The chemical problem at this site is to cover an oily surface while satisfying the charged and polar groups around it. The target is a fibronectin type III domain-containing protein from Sporolactobacillus shoreicorticis, possibly just one domain of it, and the design is a 72-residue minibinder. All structures and binding effects described here are computed, not measured.

Target: MAIIDTVLTHIDDRMSENDHLYGHLSIRNDELQRLKDFLGSFSVPGKATVTVTAGDGVLHATAVLPEDDGGNPITAVKFFIKKASDGNWPTEPATTQTPTDLTYDFTGLTNGTEYSTAVVVVNEVGDSGMSDSAHGTPTAPAG

Starting binder: SNESLKKLIRFVKNIARIMKRVLDSEASKKIDKILKKAVKKLKKAEEFDDDVLDIAVESLEKMLAIYEESQQ

The predicted pose of the binder on its target:
Amino acid sequence: MAIIDTVLTHIDDRMSENDHLYGHLSIRNDELQRLKDFLGSFSVPGKATVTVTAGDGVLHATAVLPEDDGGNPITAVKFFIKKASDGNWPTEPATTQTPTDLTYDFTGLTNGTEYSTAVVVVNEVGDSGMSDSAHGTPTAPAG
Amino acid sequence: SNESLKKLIRFVKNIARIMKRVLDSEASKKIDKILKKAVKKLKKAEEFDDDVLDIAVESLEKMLAIYEESQQ
């Protein structure tokens, strides 16, 4: 559960407790409702983009953060990879990095096999939609 | 847990930063004073519980009041 969900749940609990008390707490619930509405105005980030370049057994990925952070700072970038022939993305990323670390090398790949890569960016509300796929085929050195 | 407390502190800091993006210097200083006090109290906590959540919520409400006043 994201921390914002925990905070929002706590606000709801306090408001419910206050509803059982006589009217002198109605001002407090008005203040809590305004905070709840403010926090609830945030959304997940927009989609990032990713590009890749191929190397020997590796794909060098570069993410570009979206212009729209959803009204809340981006806190993480998740890098995903699958074989292009696979239908589903894995549930877990290969790595989760801070938004200042926008490159990642997918190593240990099979030369000649096409892979699909994608990124997801995260803010306190949650995960963005997955980026458009970037495809690459690792290639052994000539010779 | 200690990890949840770190996440809560980061959350409060991030909300303060979002508010300050559209505030003048005077309002931003007021937000910073509230934030400093909140972080100090949260770092003293031994457990992640309703008491630390109350501290965070109260601090965010004070910051929001400054934010809303500045937007009028």
């Amino acid at each position: 559960m994201a921390i914002i969900d925990t905070v929002l749940t706590h606000i709801d609990d306090r408001m419910s407790e206050n509803d059982h008390l006589y009217g002198h707490l109605s001002i407090r619930n008005d203040e809590l409702q305004r905070l709840k509405d403010f926090l609830g105005s945030f959304s997940v980030p927009g989609k990032a983009t990713v590009t890749v370049t191929a190397g020997d057994g590796v794909l060098h990925a570069t993410a570009v953060l979206p212009e729209d952070d959803g009204g809340n700072p981006i806190t993480a970038v998740k890098f995903f990879i699958k074989k292009a022939s696979d239908g589903n993305w894995p549930t877990e990323p290969a790595t989760t990095q801070t938004p200042t670390d926008l490159t990642y090398d997918f190593t240990g790949l099979t030369n000649g096999t096409e892979y699909s890569t994608a990124v997801v960016v995260v803010n306190e509300v949650g995960d963005s939609g997955m980026s458009d796929s970037a495809h690459g085929t690792p290639t052994a050195p000539a010779g | 847990s200690n990890e949840s407390l770190k996440k809560l502190i980061r959350f409060v800091k991030n909300i303060a930063r979002i508010m300050k993006r559209v505030l003048d210097s005077e309002a931003s200083k007021k937000i910073d004073k509230i934030l400093k006090k909140a972080v100090k109290k949260l770092k003293k906590a031994e457990e992640f519980d309703d008491d630390v959540l109350d501290i965070a919520v109260e601090s965010l409400e004070k910051m929001l009041a400054i934010y809303e006043e500045s937007q009028q």

The binder's first helix runs from the target's helical Ile3 and Val7 past Leu39 to loops carrying Phe42, Asn72 and Pro73. Its third helix lies against the target's His10, Leu35 and Phe38. Each candidate carries substitutions made in the template, the best design so far, and is compared with it.

## Candidate 1: positions 8, 10 and 64

The substitutions are p.Leu8Phe, p.Arg10Met and p.Leu64Ile. In the template, Leu8 rests on the target's Ile3, Arg10 grazes its Glu124, and Leu64 sits against its Arg34, Leu35 and Phe38. The result is a predicted loss, with no reliable binding pose. Isoleucine branches close to the backbone and may fit position 64 poorly, but the three effects cannot be separated.

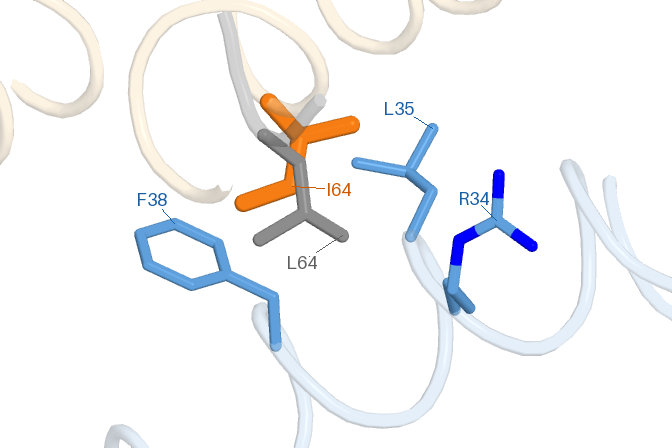
The p.Leu64Ile substitution beside Arg34, Leu35 and Phe38, with the old side chain gray, the new one orange and target residues blue. Only one of the repeated predictions is pictured each time, with dashes for its possible hydrogen bonds; the text goes by what most predictions agree on, which may be fewer bonds.

## Candidate 2: positions 18 and 64

Here p.Ile18Val shortens a side chain touching the target's Phe42, Asn72 and Pro73, while p.Leu64Phe enlarges the one over its Arg34, Leu35 and Phe38. Predicted binding is essentially unchanged. Val18 reaches only Phe42, and Phe64 keeps all of leucine's partners. The loop contacts that Ile18 made may therefore be dispensable.

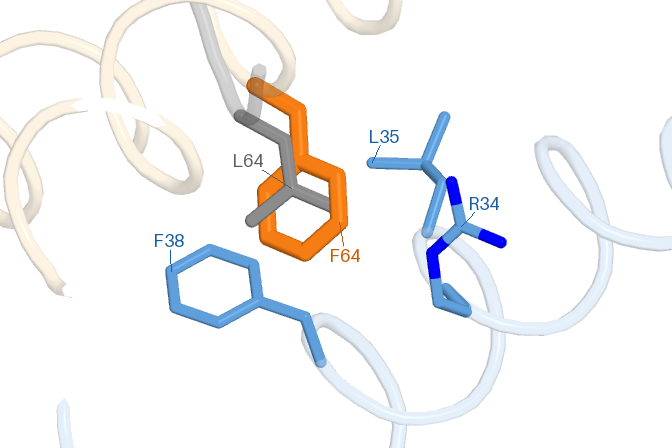
The p.Leu64Phe substitution with the target's Arg34, Leu35 and Phe38.

## Candidate 3: position 64

Now p.Leu64Phe comes alone, replacing the leucine against the target's Arg34, Leu35 and Phe38. The candidate matches the template in silico. The ring meets the same residues, although binder Phe11 loses touch with the target's Leu39. This patch apparently accepts an aromatic side chain without rewarding the extra bulk.

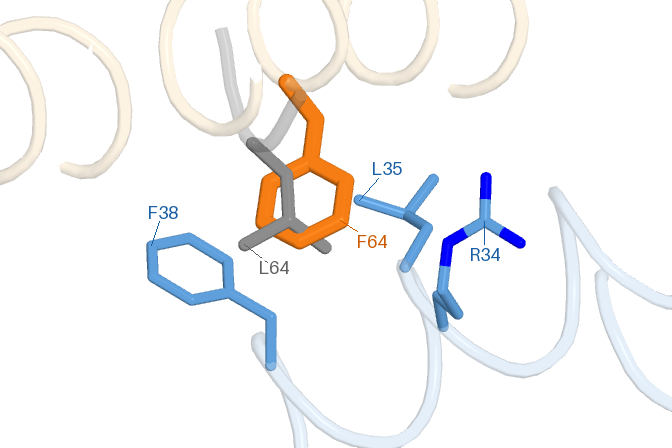
Position 64 after p.Leu64Phe, facing the target's Arg34, Leu35 and Phe38.

## Candidate 4: positions 53 and 60

In the third helix, p.Leu53Val alters a contact with the target's Thr6 and His10, and p.Leu60Arg one with its Leu35. The pair is predicted to diminish binding sharply, and no dependable pose emerges. Forcing a charge against Leu35 is a plausible cause, though the shorter Val53 could contribute.

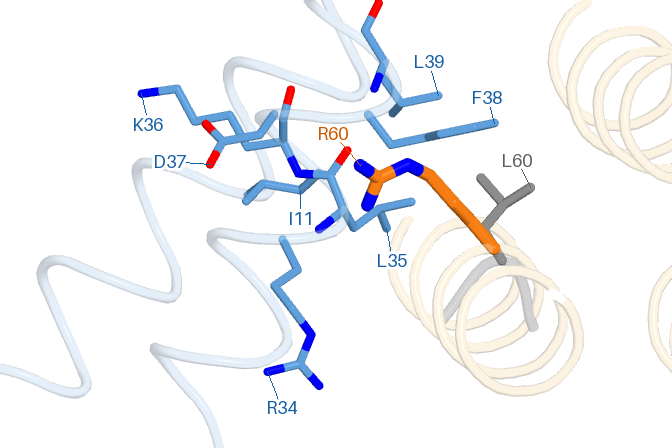
The p.Leu60Arg variant laid onto the template's pose, near the target's Arg34, Leu35, Phe38 and Leu39.

## Candidate 5: positions 14, 18 and 64

This candidate adds p.Asn14Leu, at a residue lying on the target's Pro73, to p.Ile18Val by its Phe42 and p.Leu64Phe by its Phe38. By the model, it is about as likely to bind as the template. Leu14 shifts to the target's Glu124 and Val125, and binder Arg17 forms a salt bridge with Glu124. Val18 and Phe64 behave as before, so contacts seem to be traded without net benefit.

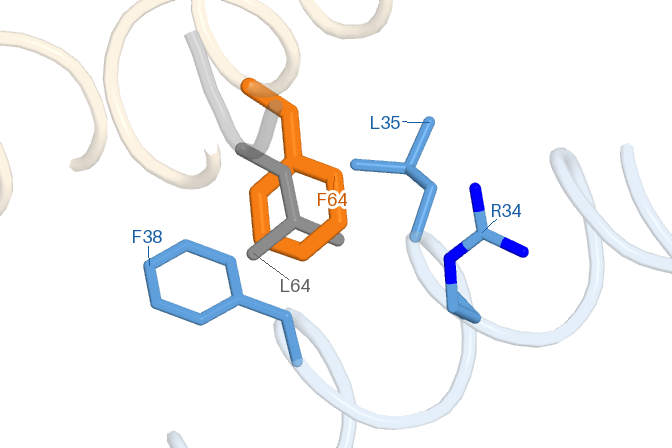
The target's Arg34, Leu35 and Phe38 around p.Leu64Phe.

## Candidate 6: position 57

The single substitution p.Val57Phe replaces a small side chain nestled against the target's Ile11. It underperforms in silico, and the model cannot place the binder with confidence. Both residues are hydrophobic, so size is the likely problem: a ring may hold the third helix away from the target.

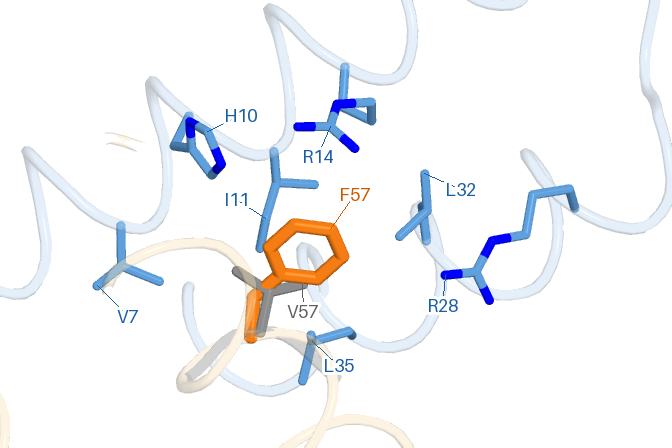
The p.Val57Phe substitution among the target's Val7, His10, Ile11 and Leu35.

## Candidate 7: positions 7 and 11

Next come p.Lys7Tyr and p.Phe11Leu. Lys7 leans on the target's Ile3, while Phe11 spans its Ile3, Ile4, Val7, Leu39 and Glu124. There is no appreciable predicted change. Tyr7 stays on Ile3, Leu11 keeps only Ile3 and Ile4, and binder Arg17 pairs with Glu124. A smaller hydrophobic residue may suffice at 11, unless the tyrosine or the salt bridge is compensating.

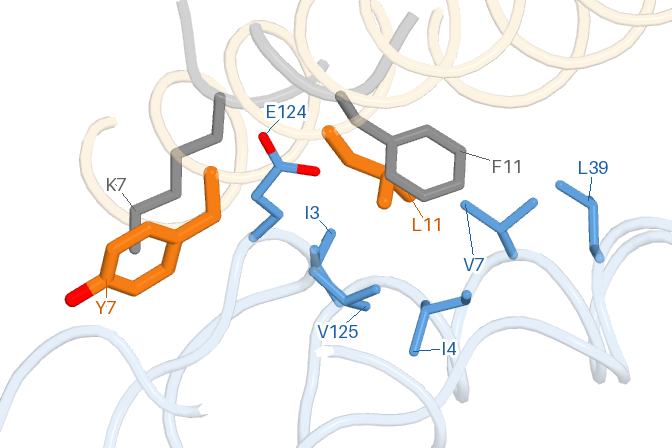
The p.Phe11Leu and p.Lys7Tyr substitutions near the target's Ile3, Ile4, Val7 and Leu39.

## Candidate 8: positions 11, 48 and 64

With p.Phe11Arg, p.Phe48Arg and p.Leu64Val, three hydrophobic contacts change: Phe11 on the target's Ile3, Ile4 and Val7, loop residue Phe48 on its Ile3 and Thr6, and Leu64 on its Leu35 and Phe38. The candidate is less likely to bind, by the model, and its pose is uncertain. Arginines probably suit the oily patch around Ile3 poorly, while valine again branches near the backbone at 64.

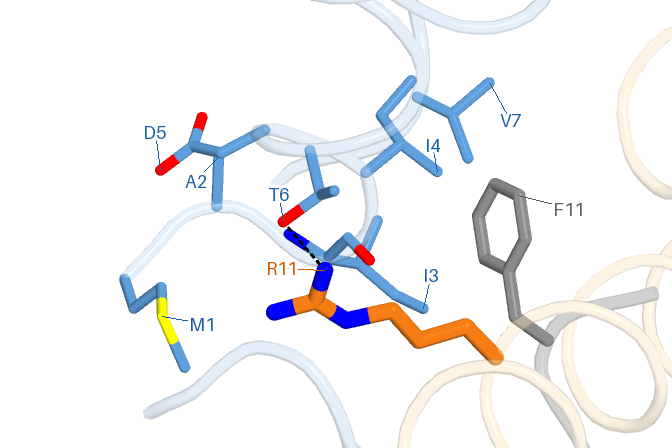
The p.Phe11Arg substitution beside the target's Ile3, Ile4, Thr6 and Val7.

## Candidate 9: positions 8, 15 and 19

Along the first helix, p.Leu8Val, p.Ile15Val and p.Met19Tyr change residues that touch, respectively, the target's Ile3, its Leu39 and Phe42, and its Phe38. Together they give a predicted loss and no settled pose. The valines may reach too short a distance, or tyrosine may crowd Phe38. The template is still the starting design.

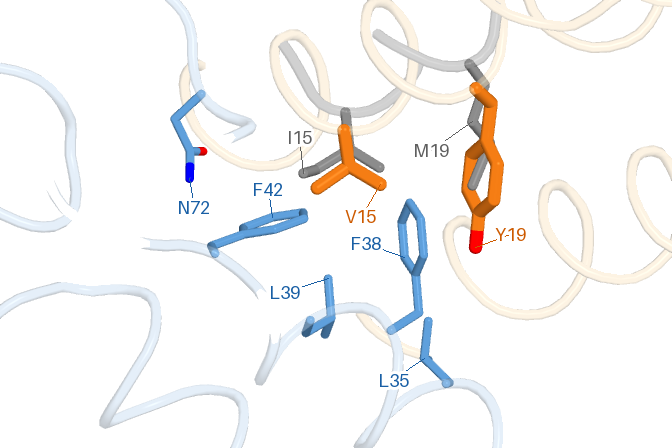
The p.Ile15Val and p.Met19Tyr substitutions with the target's Phe38, Leu39 and Phe42.

## Candidate 10: positions 15, 17 and 44

This set comprises p.Ile15Gln, p.Arg17Ile and p.Lys44Ala. Ile15 lies on the target's Leu39 and Phe42, Arg17 just brushes its Pro73, and Lys44, in the second helix, has no lasting target contact. The candidate outperforms the template in silico and replaces it, carrying all three forward.

Gln15 keeps Leu39 and hydrogen-bonds to the target's Asn72, while binder Arg10 settles on the target's Thr75. Neither Ile17 nor Ala44 makes a steady contact. Glutamine plausibly suits this boundary, with a nonpolar stem for the leucine and an amide for the loop, but it is not tested alone.

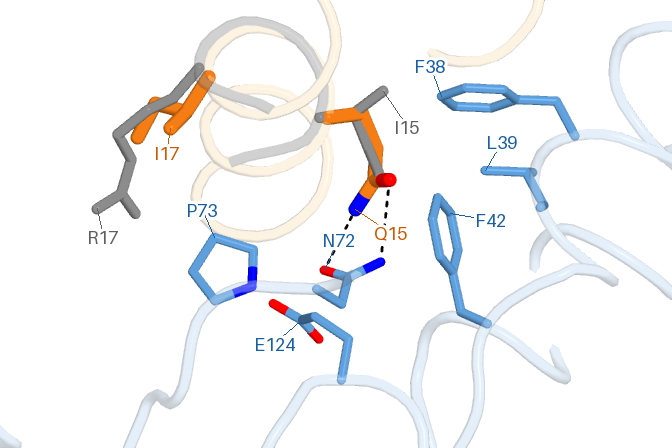
The p.Ile15Gln and p.Arg17Ile substitutions near the target's Leu39, Phe42, Asn72 and Pro73.

## Candidate 11: positions 14 and 54

The substitutions are p.Asn14Thr and p.Asp54Glu. Asn14 touches the target's Pro73 and hydrogen-bonds to its Glu124; Asp54 hydrogen-bonds to its His10 and pairs with its Arg14. Predicted binding holds level. Glu54 keeps both partners and adds the target's Arg28, but Thr14 retains only Pro73. The binder's Arg10 and Arg21 also lose the target's Thr75 and Asp69, respectively, perhaps cancelling the new salt bridge.

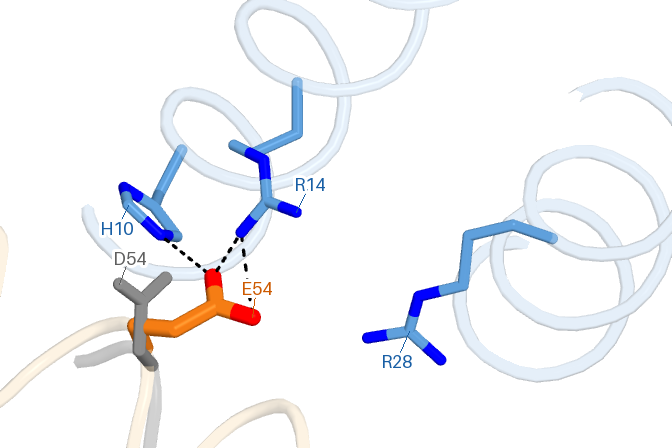
The p.Asp54Glu substitution with the target's His10, Arg14 and Arg28.

## Candidate 12: positions 4, 11 and 61

Here p.Ser4Pro, p.Phe11Tyr and p.Glu61Asp come together. Ser4 skims the target's Ile3, and Phe11 fills the patch between its Ile3 and Leu39. Glu61 pairs with the target's Arg28 and touches its Leu32 and Leu35, close to its like-charged Glu31. A large predicted loss follows, with no trustworthy pose. Proline may disturb the helix, tyrosine may bury a hydroxyl, and aspartate keeps the charge with less nonpolar reach.

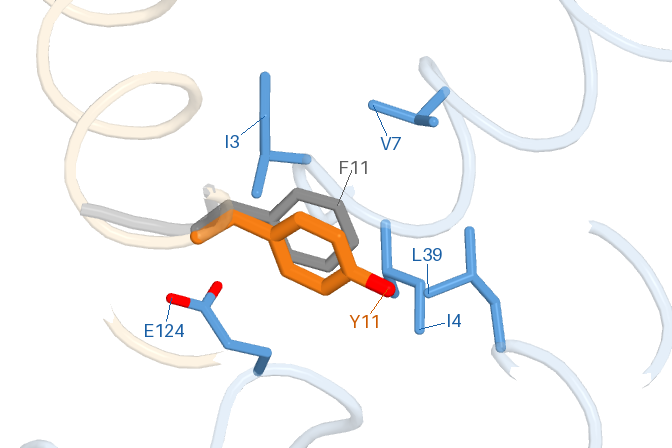
The p.Phe11Tyr variant laid onto the template's pose, by the target's Ile3, Ile4, Val7 and Leu39.

## Candidate 13: positions 17 and 54

This candidate combines p.Ile17Glu, at a residue without a steady partner, with p.Asp54Asn, at the carboxylate holding the target's His10 and Arg14. It is far less likely to bind, by the model, which finds no convincing pose. Asparagine cannot form the salt bridge that both aspartate and glutamate make. Glu17 might also be repelled by the target's Glu124, so the cause remains ambiguous.

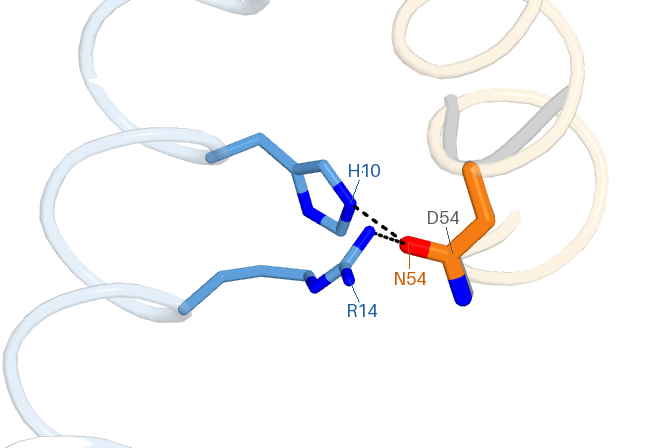
The p.Asp54Asn substitution facing the target's His10 and Arg14.

## Candidate 14: positions 8 and 18

Here p.Leu8Phe enlarges the residue on the target's Ile3, and p.Ile18Ala trims the one against its Phe42, Asn72 and Pro73. The pair is predicted to boost binding substantially, and both enter the template.

Phe8 stays on Ile3 and Ala18 keeps only Phe42. Binder Ile17 now reaches the target's Pro73 and binder Arg21 hydrogen-bonds to the backbone of its Gly71, although binder Phe48 leaves Ile3. Alanine may let the helix settle closer to the loop. However, Val18 accompanied no gain earlier and Phe8 appeared in a losing candidate, so context may matter and neither substitution earns sole credit.

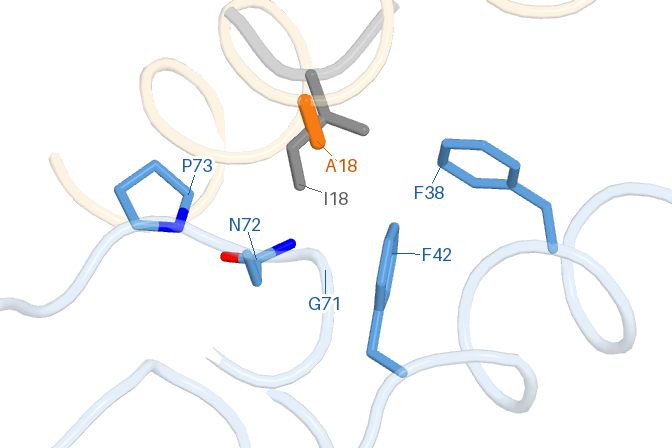
The p.Ile18Ala substitution near the target's Phe42, Gly71, Asn72 and Pro73.

## Candidate 15: position 61

On its own, p.Glu61Val replaces a glutamate that pairs with the target's Arg28 and touches its Leu35, but lies near its Glu31. This is a predicted gain, and Val61 joins the template. It nestles against the target's Ile27, Glu31 and Leu35. Removing the repulsion and adding nonpolar contact apparently outweigh the lost salt bridge.

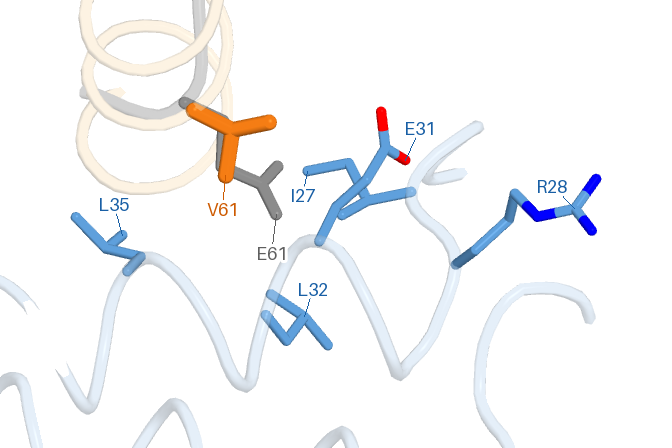
The p.Glu61Val substitution among the target's Ile27, Arg28, Glu31 and Leu35.

## Candidate 16: positions 21, 53 and 58

The substitutions are p.Arg21Leu, p.Leu53Phe and p.Glu58Tyr. Arg21 binds the target's Asp69 and Gly71 backbone, Leu53 covers its Thr6, Val7 and His10, and Glu58 rests on its Ile27. The candidate underperforms markedly in silico. Phe53 keeps its partners, Tyr58 adds the target's Leu25, and binder Asp54 gains its Tyr22, but Leu21 touches nothing consistently. Losing arginine's polar hold on the loop is the likeliest explanation.

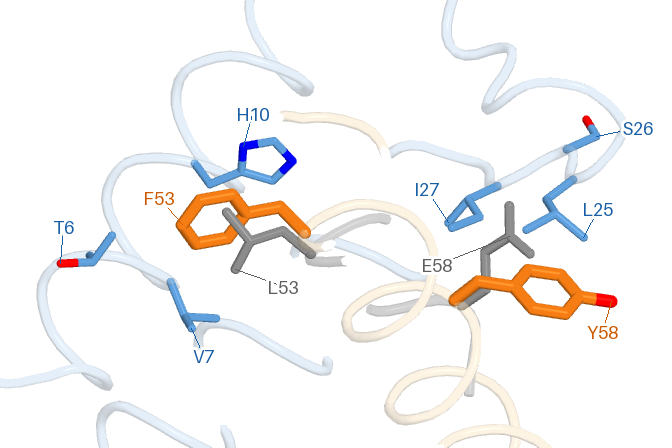
The p.Leu53Phe and p.Glu58Tyr substitutions with the target's Thr6, Val7, His10, Leu25 and Ile27.

## Candidate 17: positions 53, 58 and 68

Now p.Leu53Phe, over the target's Thr6, Val7 and His10, accompanies p.Glu58Lys, on its Ile27, and p.Glu68His, at a salt bridge with its Arg34. The model sees little difference in binding. Phe53 keeps Val7 and His10, Lys58 stays on Ile27, and His68 lies against Arg34 without the bridge. These positions seem tolerant, making Phe53 a less likely cause of the previous loss.

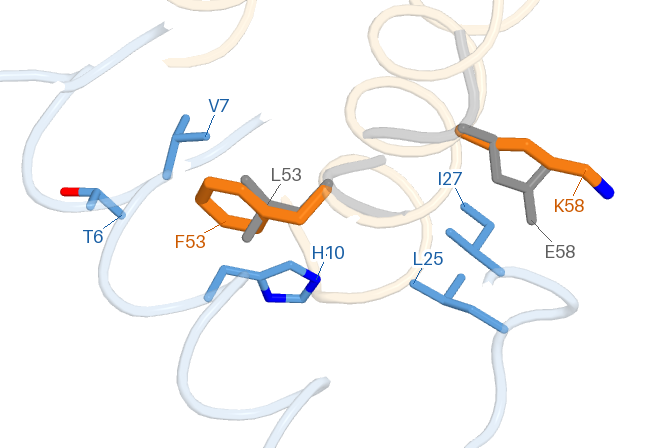
The p.Leu53Phe and p.Glu58Lys substitutions near the target's Val7, His10 and Ile27.

## Candidate 18: position 14

The lone substitution p.Asn14Tyr replaces the amide that touches the target's Pro73 and hydrogen-bonds to its Glu124. It is predicted to diminish binding greatly. Tyr14 contacts Pro73, Thr75 and Glu124, but the hydrogen bond disappears, and binder Arg10, Ala18 and Arg21 lose the target's Thr75, Phe42 and Gly71, respectively. Since leucine and threonine were tolerated in earlier combinations, the likelier problem is the ring wedging the helix away from the loop.

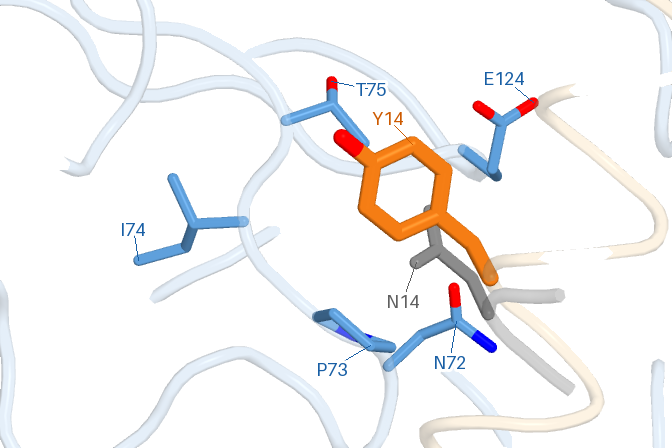
The p.Asn14Tyr substitution beside the target's Pro73, Thr75 and Glu124.

## What the target asks of a binder

The best design is candidate 15: SNESLKKFIRFVKNQAIAMKRVLDSEASKKIDKILKKAVKKLKAAEEFDDDVLDIAVESLVKMLAIYEESQQ

It carries p.Leu8Phe, p.Ile15Gln, p.Arg17Ile, p.Ile18Ala, p.Lys44Ala and p.Glu61Val. It far outperforms the starting design in silico, and its interface is predicted with confidence.

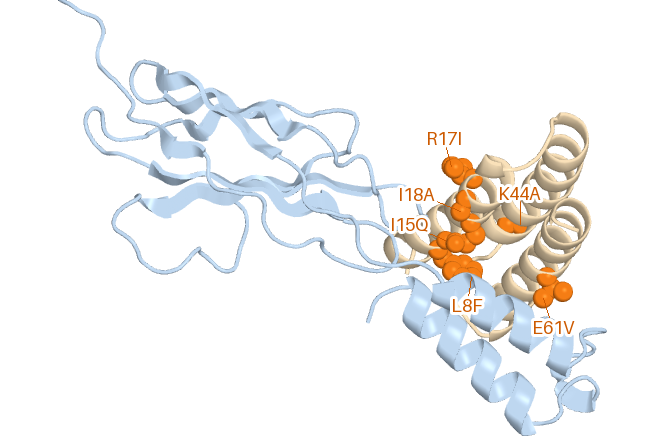
The final complex, with the target pale blue, the binder pale orange and side chains differing from the start as orange spheres.

The predictions favor hydrophobic side chains at binder positions 8 and 11, over the target's Ile3 and Val7, and at 53, 60 and 64, along its His10, Leu35 and Phe38. Leucine or phenylalanine serves at 53 and 64. Position 57 appears to need a compact residue, and 61 does better with valine than with an acid beside the target's Glu31.

Toward the target's loops, the favored combination is a modest side chain at 14, glutamine at 15 for Asn72, alanine at 18 against Phe42, and arginine at 21 for Asp69 and Gly71. A carboxylate at 54 complements the target's His10 and Arg14.

The clearest things to avoid are tyrosine at 14 and phenylalanine at 57, each a predicted loss on its own. Evidence from combined substitutions also argues, less firmly, against arginine on the oily patches, valine or isoleucine at 64, and removing the charge at 21 or 54.